Client: The target is an SCP-2 family sterol carrier protein from an Actinomycetes bacterium: MDIRAFFESLPAKADPADIAGIDNTYCFVIENTGTWNVTIRDSSVTVGEGEAAADTTFRLSAETFEKLADGKQNPMMAYMTGKLKVEGDLGAATKLQHLF

The starting antibody Fv, with heavy (HC) and light (LC) chains each numbered sequentially, is: VH: DVQLQESGPSLVKPSQTLSLTCSVTGDVISINKWSWIRKFPGNRLEYMGYVDKFGETFYNPSLKSRISITRDTSKNQYYLDLNSVTTEDTATYYCANDIQGYWGQGTLVTVSA VL: DIVLTQSPATLSVTPGNSVSLSCRASQSVKKALHWYQQKSHESPRLLIKAASTRESGIPSRFSGSGSGTDFTLSINSVETEDFGMYFCQQAIEKPRTFGGGTKLEIK

Predicted structure:
């Protein structure tokens, strides 16, 4: 999959009703691929490239990311098996499906 | 280009089930949220419901248990069934991804004896 | 459900003049308010997303503003292809709801 295109499409694909209660900043460090920062605030999503300070940082392989994005990997199982590393606010893992 | 097209009967008798198909090209329905929206005479729009990328549905409470939205990902189609129709269900029916602003052309369904 | 009240119901304008259309929500929708145009015999066309973001291919004479409960769609220098119906839609709560529309017609 085109991971850059995935992040660039997030603002357009996000349903405001699914994210209305979220006020978090996220950083996605995808191994050997790139780093994206995502802000969810005021029922909207904004995306930038590069590492930034965030409430929650996810670290994962491109393969794990693609499985999460395709709905083929449960985020909690990925966290429990070490495929998804979560730094900062751990409650953010329960909100991950709104991003995917 | 994403295109949506509604198909189904244009005339349905009261008490019957209205059944419509939305055919989607240019996108894969299993990765998005797909909705049915109708416009009544007089230009009032009503959001009927959707099926999401997990196959889960949301239905407008105003339709109670009369509505069913399903999909067939192998055909890239999703469907509307509206049971026990009355003349008040006469409307133009749209399939849509209204999150991204994609709408079908609409199909007028008249409910009359 | 969140009720959206659009005013005026009909707006008559001479091409070349500018207009503003109002949409008021019964409770805050933050910025999750969209504007659609629907011309006769056509599907709705998304113009403005999230109160003020113009969709690709939409002429710059269209602009949106507002947040919370009061929203405005502005059309600078109306052109003949702009006549038709305009709807607002809130996307903050399920079900999404629409305003009753404003008919923009030639004076």
């Amino acid at each position: 999959m085109d991971i850059r295109a995935f992040f660039e499409s997030l603002p357009a694909k996000a349903d405001p009703a699914d994210i209305a209660g979220i006020d978090n900043t996220y950083c996605f460090v995808i191994e050997n691929t790139g780093t994206w920062n995502v802000t969810i605030r005021d029922s909207s999503v904004t995306v930038g490239e590069g590492e930034a300070a965030a409430d929650t940082t996810f670290r994962l392989s491109a393969e794990t990311f693609e499985k999460l994005a395709d709905g083929k990997q449960n985020p909690m199982m990925a966290y429990m098996t070490g495929k998804l590393k979560v730094e900062g606010d751990l409650g953010a893992a329960t909100k991950l499906q709104h991003l995917f | 280009d994403v295109q949506l097209q509604e198909s189904g009967p244009s005339l349905v008798k009261p008490s019957q089930t209205l059944s419509l198909t939305c055919s989607v090209t240019g996108d894969v329905i299993s990765i998005n949220k797909w909705s049915w929206i109708r416009k009544f005479p007089g230009n009032r729009l009503e959001y009927m419901g959707y099926v999401d990328k997990f196959g889960e549905t949301f239905y407008n409470p105003s339709l109670k248990s009369r509505i069913s939205i399903t999909r067939d990902t192998s055909k890239n189609q999703y469907y509307l069934d509206l049971n026990s129709v009355t003349t008040e269900d006469t409307a133009t029916y749209y399939c849509a991804n209204d999150i991204q602003g994609y709408w079908g052309q609409g199909t007028l369904v008249t409910v009359s004896a | 459900d969140i009720v959206l009240t659009q005013s005026p119901a009909t707006l008559s304008v001479t091409p070349g003049n500018s207009v503003s259309l109002s949409c008021r929500a019964s409770q805050s929708v933050k910025k999750a308010l969209h504007w659609y145009q629907q011309k006769s015999h056509e599907s709705p066309r998304l113009l403005i997303k999230a109160a003020s973001t113009r969709e690709s291919g939409i002429p710059s004479r269209f602009s949106g503003s507002g947040s919370g409960t009061d929203f405005t769609l502005s059309i600078n220098s109306v052109e003949t292809e702009d006549f038709g119906m305009y709807f607002c839609q809130q996307a903050i709560e399920k079900p999404r709801t629409f305003g009753g529309g404003t008919k923009l017609e030639i004076k």

Consultant: All structures and binding effects discussed here are computed predictions rather than measurements.

Client: What happens with HC isoleucine 31 to phenylalanine, LC alanine 91 to tyrosine and LC isoleucine 92 to valine?

Consultant: This mutant scores below the starting design, which remains our reference. Originally, LC Ala91 and Ile92 rest against target Pro16 and Ala20, respectively. Tyrosine may crowd Pro16, but the mutant's placement is uncertain.

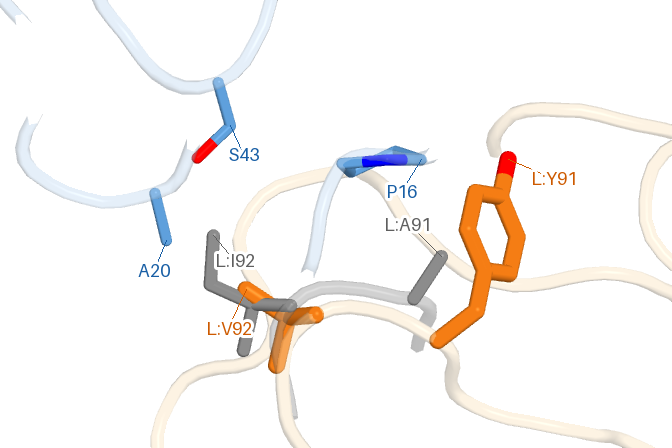
LC alanine 91 to tyrosine and isoleucine 92 to valine, old side chains gray and new orange, with target Pro16, Ala20 and Ser43 blue. Throughout, dashed lines are the polar contacts of just the one model drawn; some don't hold up in repeat predictions, and the text doesn't count them.

Client: And LC lysine 94 to serine with LC arginine 96 to glycine?

Consultant: They are predicted to diminish binding greatly. LC Lys94 and Arg96 form salt bridges to target Asp18 and Asp15, respectively. No dependable complex emerges, plausibly because both positive charges disappear.

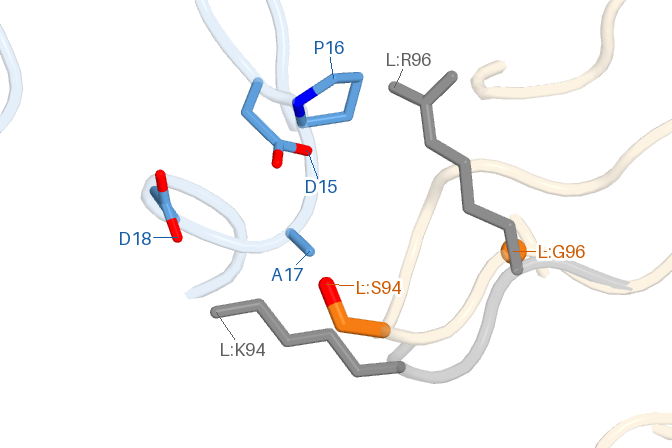
LC lysine 94 to serine and arginine 96 to glycine, overlaid on the reference pose near target Asp15 and Asp18.

Client: What about HC isoleucine 99 to asparagine, LC alanine 32 to valine and LC threonine 53 to glutamine?

Consultant: A much weaker binder is expected. HC Ile99 lies against target Lys13 and Asp15, and polar asparagine may pack less well, though no reliable structure shows which mutation matters.

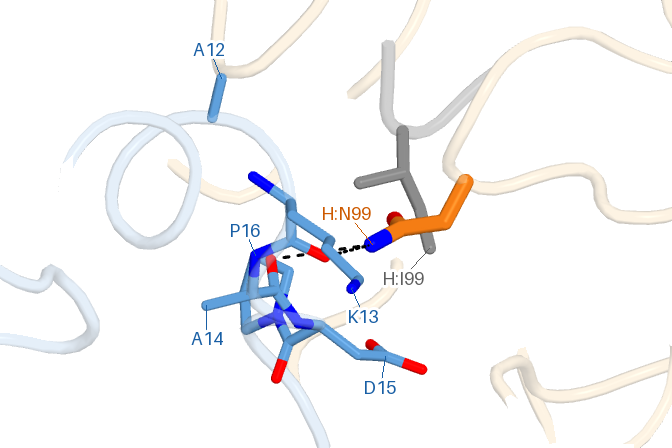
HC isoleucine 99 to asparagine near target Lys13 and Asp15.

Client: LC alanine 32 to leucine with LC lysine 49 to methionine?

Consultant: The pair scores below the reference. Methionine cannot replace LC Lys49's hydrogen bond to the target Ala12 backbone, and leucine may be oversized beside target Pro16. The new arrangement is unresolved.

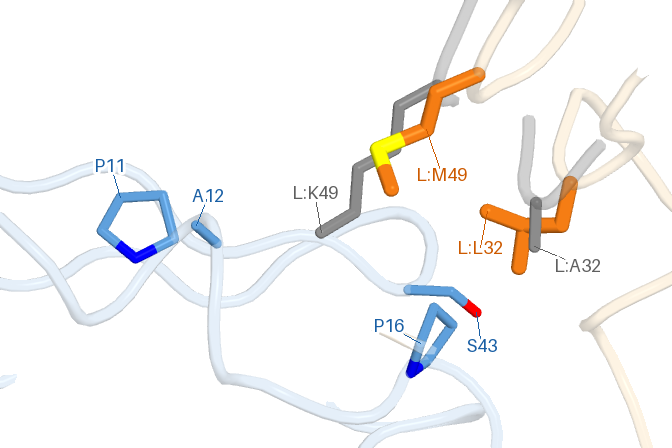
LC alanine 32 to leucine and lysine 49 to methionine near target Ala12 and Pro16.

Client: How about LC lysine 30 to asparagine, alanine 32 to valine and alanine 91 to isoleucine?

Consultant: This combination is predicted to boost binding and becomes the reference. LC Val32 and Ile91 both meet target Pro16. Their branched side chains may cover its nonpolar ring better than alanines, outweighing lost hydrogen bonds to target Ala17 and Ala20.

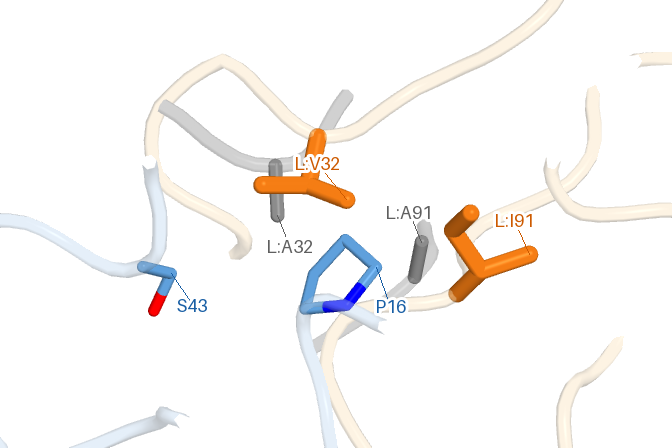
LC alanine 91 to isoleucine and alanine 32 to valine near target Pro16 and Ser43.

Client: HC lysine 53 to serine with HC glutamine 100 to phenylalanine?

Consultant: That is expected to be a weaker binder. HC Ser53 keeps the hydrogen bond to target Phe100's backbone but loses lysine's packing there. HC Phe100 adds contact with target Ala12, apparently without compensating.

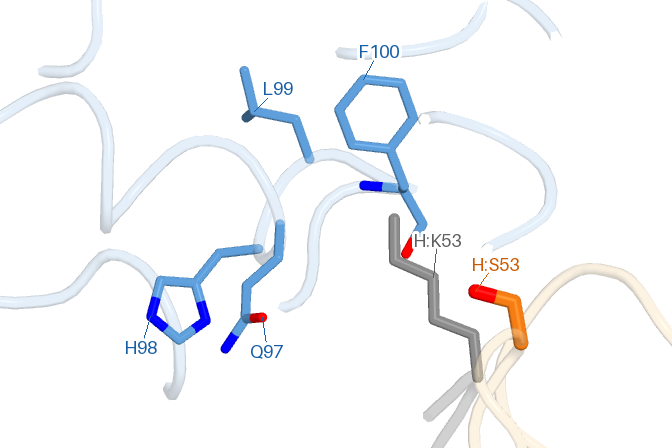
HC lysine 53 to serine near target Phe100.

Client: What of HC isoleucine 31 to tyrosine, lysine 33 to glutamine and glutamine 100 to arginine?

Consultant: The mutant scores far below the reference. HC Lys33 pairs with both target Asp15 and Asp18, so losing its charge is a likely cause, although the mutant cannot be placed reliably.

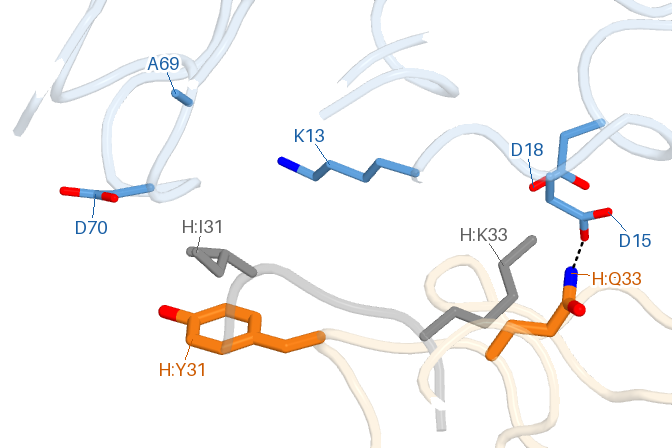
HC lysine 33 to glutamine and isoleucine 31 to tyrosine near target Lys13, Asp15 and Asp18.

Client: And HC isoleucine 29 to histidine, HC serine 30 to arginine and LC isoleucine 92 to valine?

Consultant: A stronger binder is expected, and all three enter the reference. HC His29 gains a backbone hydrogen bond with target Lys13, while HC Arg30 and LC Val92 only graze the target. That bond may help, as may new contact between HC Gln100 and target Ala12, despite losses at HC Lys53 and Ile99.

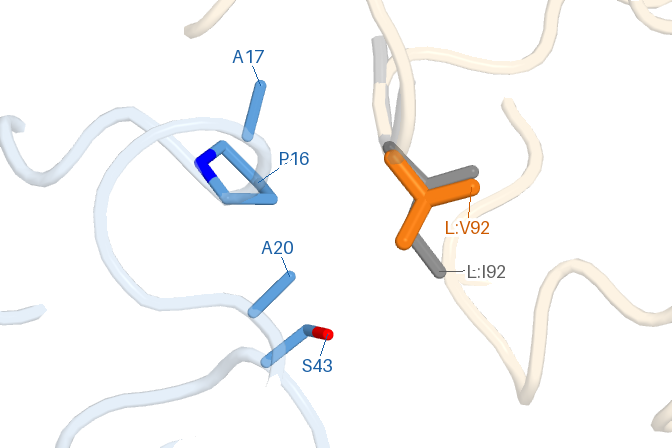
LC isoleucine 92 to valine near target Ala20 and Ser43.

Client: HC isoleucine 99 to tyrosine, LC isoleucine 91 to glutamate and LC valine 92 to isoleucine?

Consultant: Together they are predicted to diminish binding sharply. Glutamate would put charge against target Pro16, and tyrosine might crowd target Asp15. Both are inferences, since the bound geometry is uncertain.

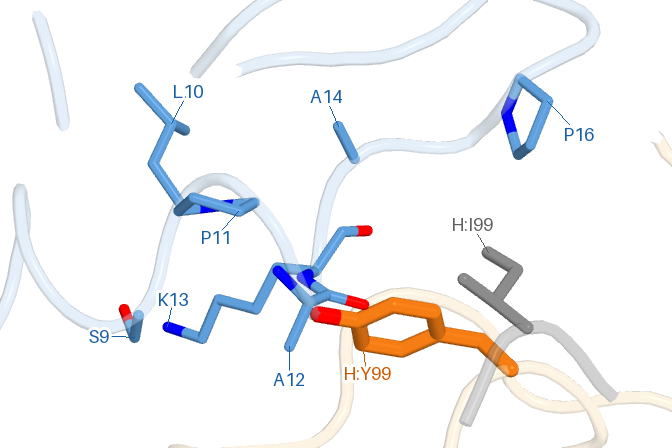
HC isoleucine 99 to tyrosine, overlaid on the reference pose near target Ala12, Lys13 and Pro16.

Client: What about HC valine 28 to serine, HC arginine 30 to serine and LC isoleucine 91 to alanine?

Consultant: This scores below the reference. There, LC Ile91 covers target Pro16 and has regained the backbone bond to target Ala17; alanine merely brushes both. Neither HC position changes its contacts, which suggests the loss comes from LC Ala91.

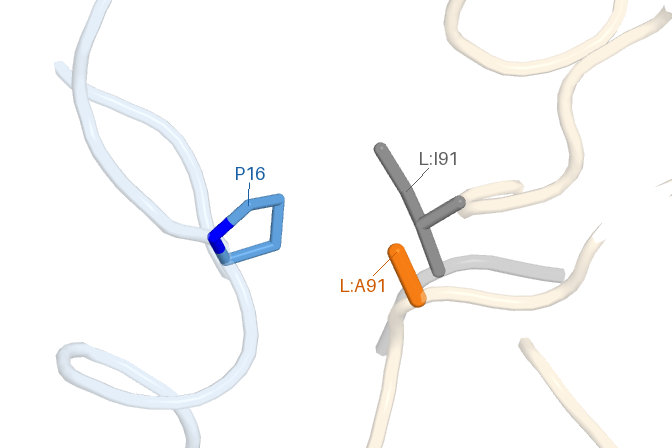
LC isoleucine 91 to alanine beside target Pro16.

Client: HC lysine 53 to glutamate, LC valine 32 to alanine and LC valine 92 to isoleucine?

Consultant: Predicted binding is about unchanged, so the reference stays. HC Glu53 trades a hydrogen bond to target Ala69 for contact with target Phe100. LC Ala32 still reaches target Pro16, suggesting valine is dispensable there.

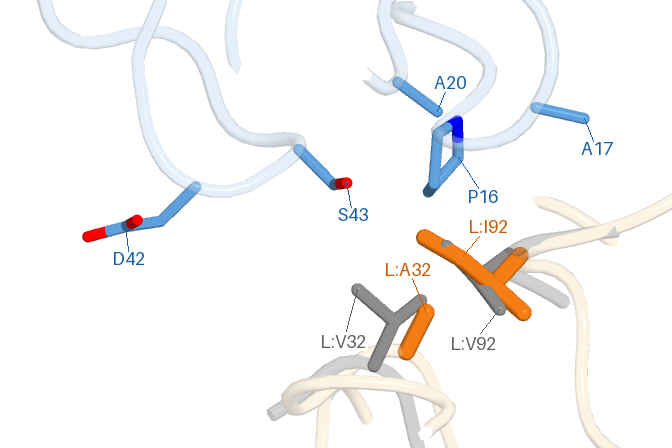
LC valine 92 to isoleucine and valine 32 to alanine near target Pro16 and Ala20.

Client: And HC arginine 30 to serine, HC phenylalanine 54 to tyrosine and LC valine 92 to isoleucine?

Consultant: The mutant scores roughly level and is not kept. Either ring at HC 54 rests on target Gly71. Tyrosine exchanges target Phe100 for target Pro75 and a hydrogen bond to target Leu68's backbone, seemingly an even trade.

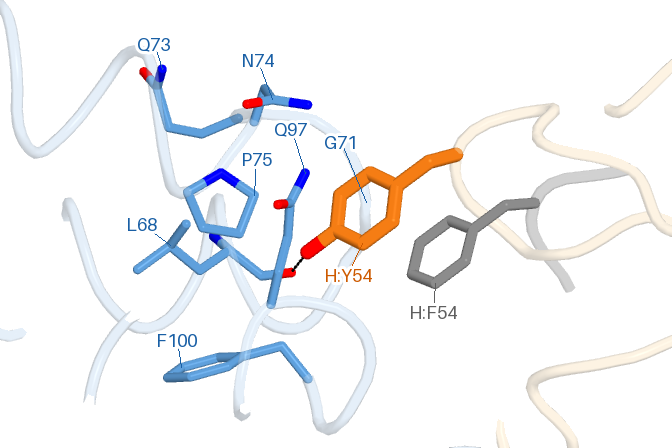
HC phenylalanine 54 to tyrosine near target Leu68, Gly71 and Pro75.

Client: HC asparagine 32 to histidine, HC lysine 53 to isoleucine and LC lysine 94 to tryptophan?

Consultant: This is expected to be a far weaker binder. No trustworthy complex emerges, but the replacements cannot reproduce LC Lys94's salt bridge to target Asp18 or, presumably, HC Lys53's hydrogen bond to target Ala69.

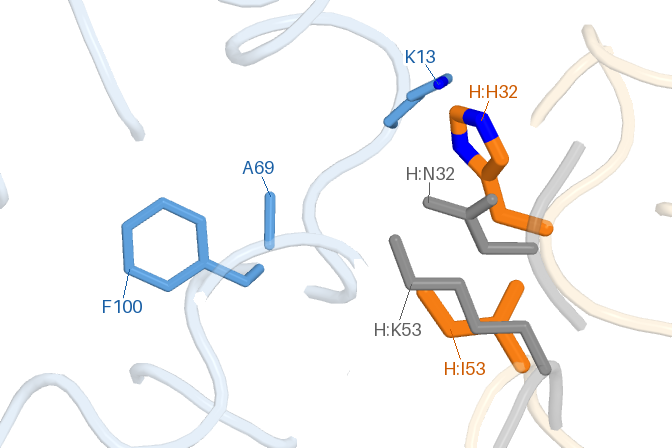
HC lysine 53 to isoleucine and asparagine 32 to histidine, overlaid on the reference pose near target Lys13, Ala69 and Phe100.

Client: How about HC lysine 33 to arginine, LC valine 92 to arginine and LC glutamate 93 to aspartate?

Consultant: They are predicted to diminish binding. HC Arg33 preserves the bridges to target Asp15 and Asp18, and both LC positions stay peripheral, so the contacts leave this unexplained.

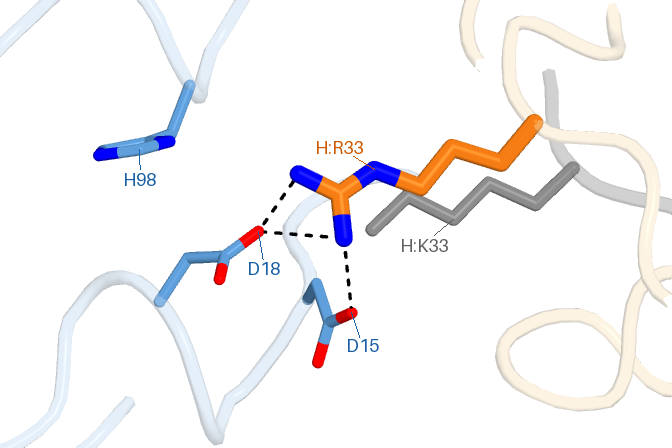
HC lysine 33 to arginine near target Asp15 and Asp18.

Client: HC tyrosine 50 to aspartate with LC glutamate 55 to methionine?

Consultant: The pair scores above the reference and is carried forward. Neither new residue contacts the target steadily, so the benefit may be indirect. LC Lys94 switches from target Asp18 to Asp15, while LC Ile91 loses its backbone bond to target Ala17.

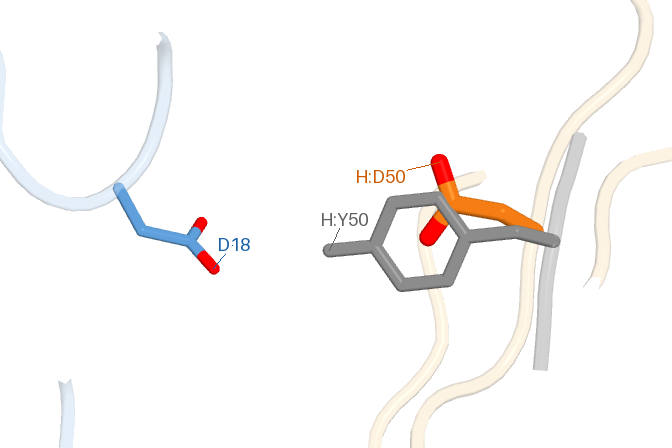
HC tyrosine 50 to aspartate with target Asp18.

Client: What of HC lysine 53 to arginine, HC isoleucine 99 to leucine and LC asparagine 30 to glutamate?

Consultant: A much weaker binder is expected. HC Leu99 still meets target Asp15, but HC Lys33 loses its packing there, and HC Arg53 leans on target Asp70 instead of Phe100. LC Glu30 loses its light contacts, perhaps repelled by target Asp42.

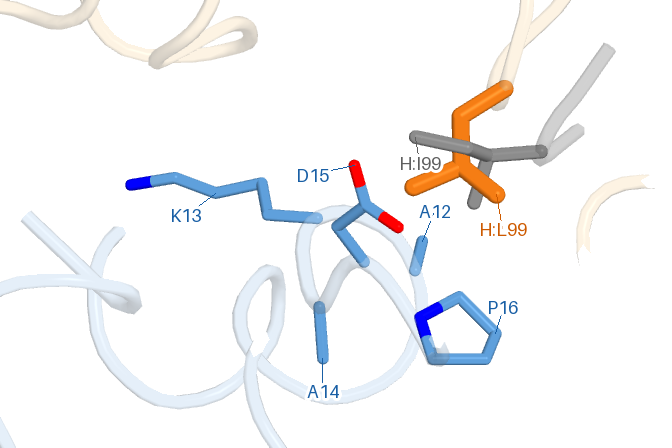
HC isoleucine 99 to leucine near target Lys13 and Asp15.

Client: And HC asparagine 32 to valine, HC lysine 53 to histidine and LC glutamate 93 to aspartate?

Consultant: That mutant scores below the reference. HC His53 hydrogen-bonds to target Phe100 instead of Ala69, and HC Val32 no longer grazes target Phe100. Other contacts are gained, leaving the cause unclear.

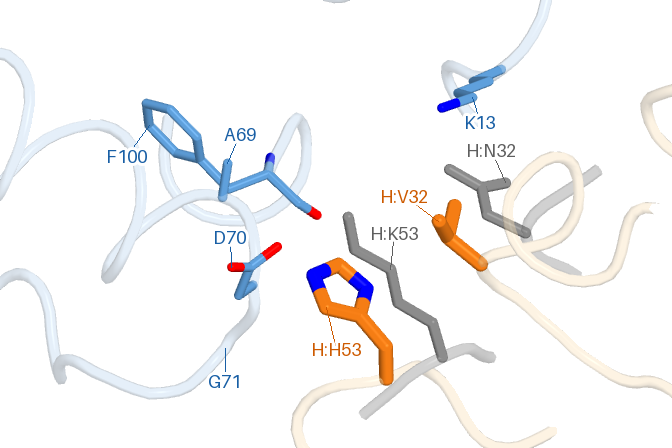
HC lysine 53 to histidine and asparagine 32 to valine near target Lys13, Ala69 and Phe100.

Client: Which design is best overall?

Consultant: The one carrying HC His29, Arg30 and Asp50 with LC Asn30, Val32, Met55, Ile91 and Val92, predicted to bind far more strongly than the start: VH: DVQLQESGPSLVKPSQTLSLTCSVTGDVHRINKWSWIRKFPGNRLEYMGDVDKFGETFYNPSLKSRISITRDTSKNQYYLDLNSVTTEDTATYYCANDIQGYWGQGTLVTVSA VL: DIVLTQSPATLSVTPGNSVSLSCRASQSVNKVLHWYQQKSHESPRLLIKAASTRMSGIPSRFSGSGSGTDFTLSINSVETEDFGMYFCQQIVEKPRTFGGGTKLEIK

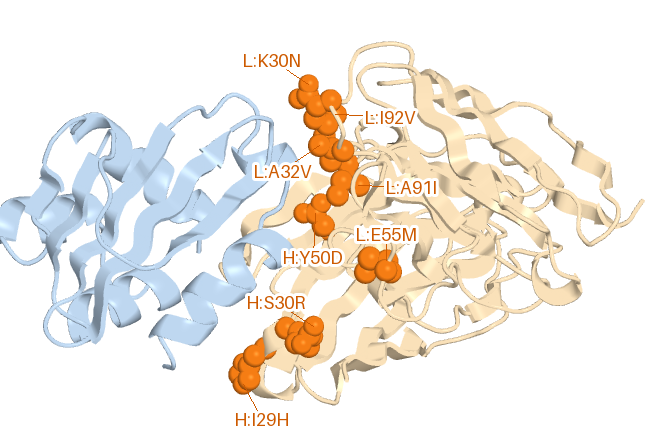
The final complex, target pale blue and binder pale orange, with mutated side chains as orange spheres.

Client: What does this target want from a binder?

Consultant: The predictions favor positive charges around target Asp15 and Asp18, supplied by HC Lys33, LC Lys94 and LC Arg96. Target Pro16 suits moderate nonpolar side chains: isoleucine at LC 91, and valine or alanine at LC 32. Around these, HC Ile99 rests on target Asp15, HC His29 and Gln100 engage target Lys13 and Ala12, and HC Lys53 and an aromatic HC 54 cover target Ala69 to Gly71 and Phe100.

They disfavor removing the charges facing those aspartates, putting tyrosine or glutamate at LC 91, and replacing HC Ile99. Because every mutant combines mutations, each single-position preference remains an inference.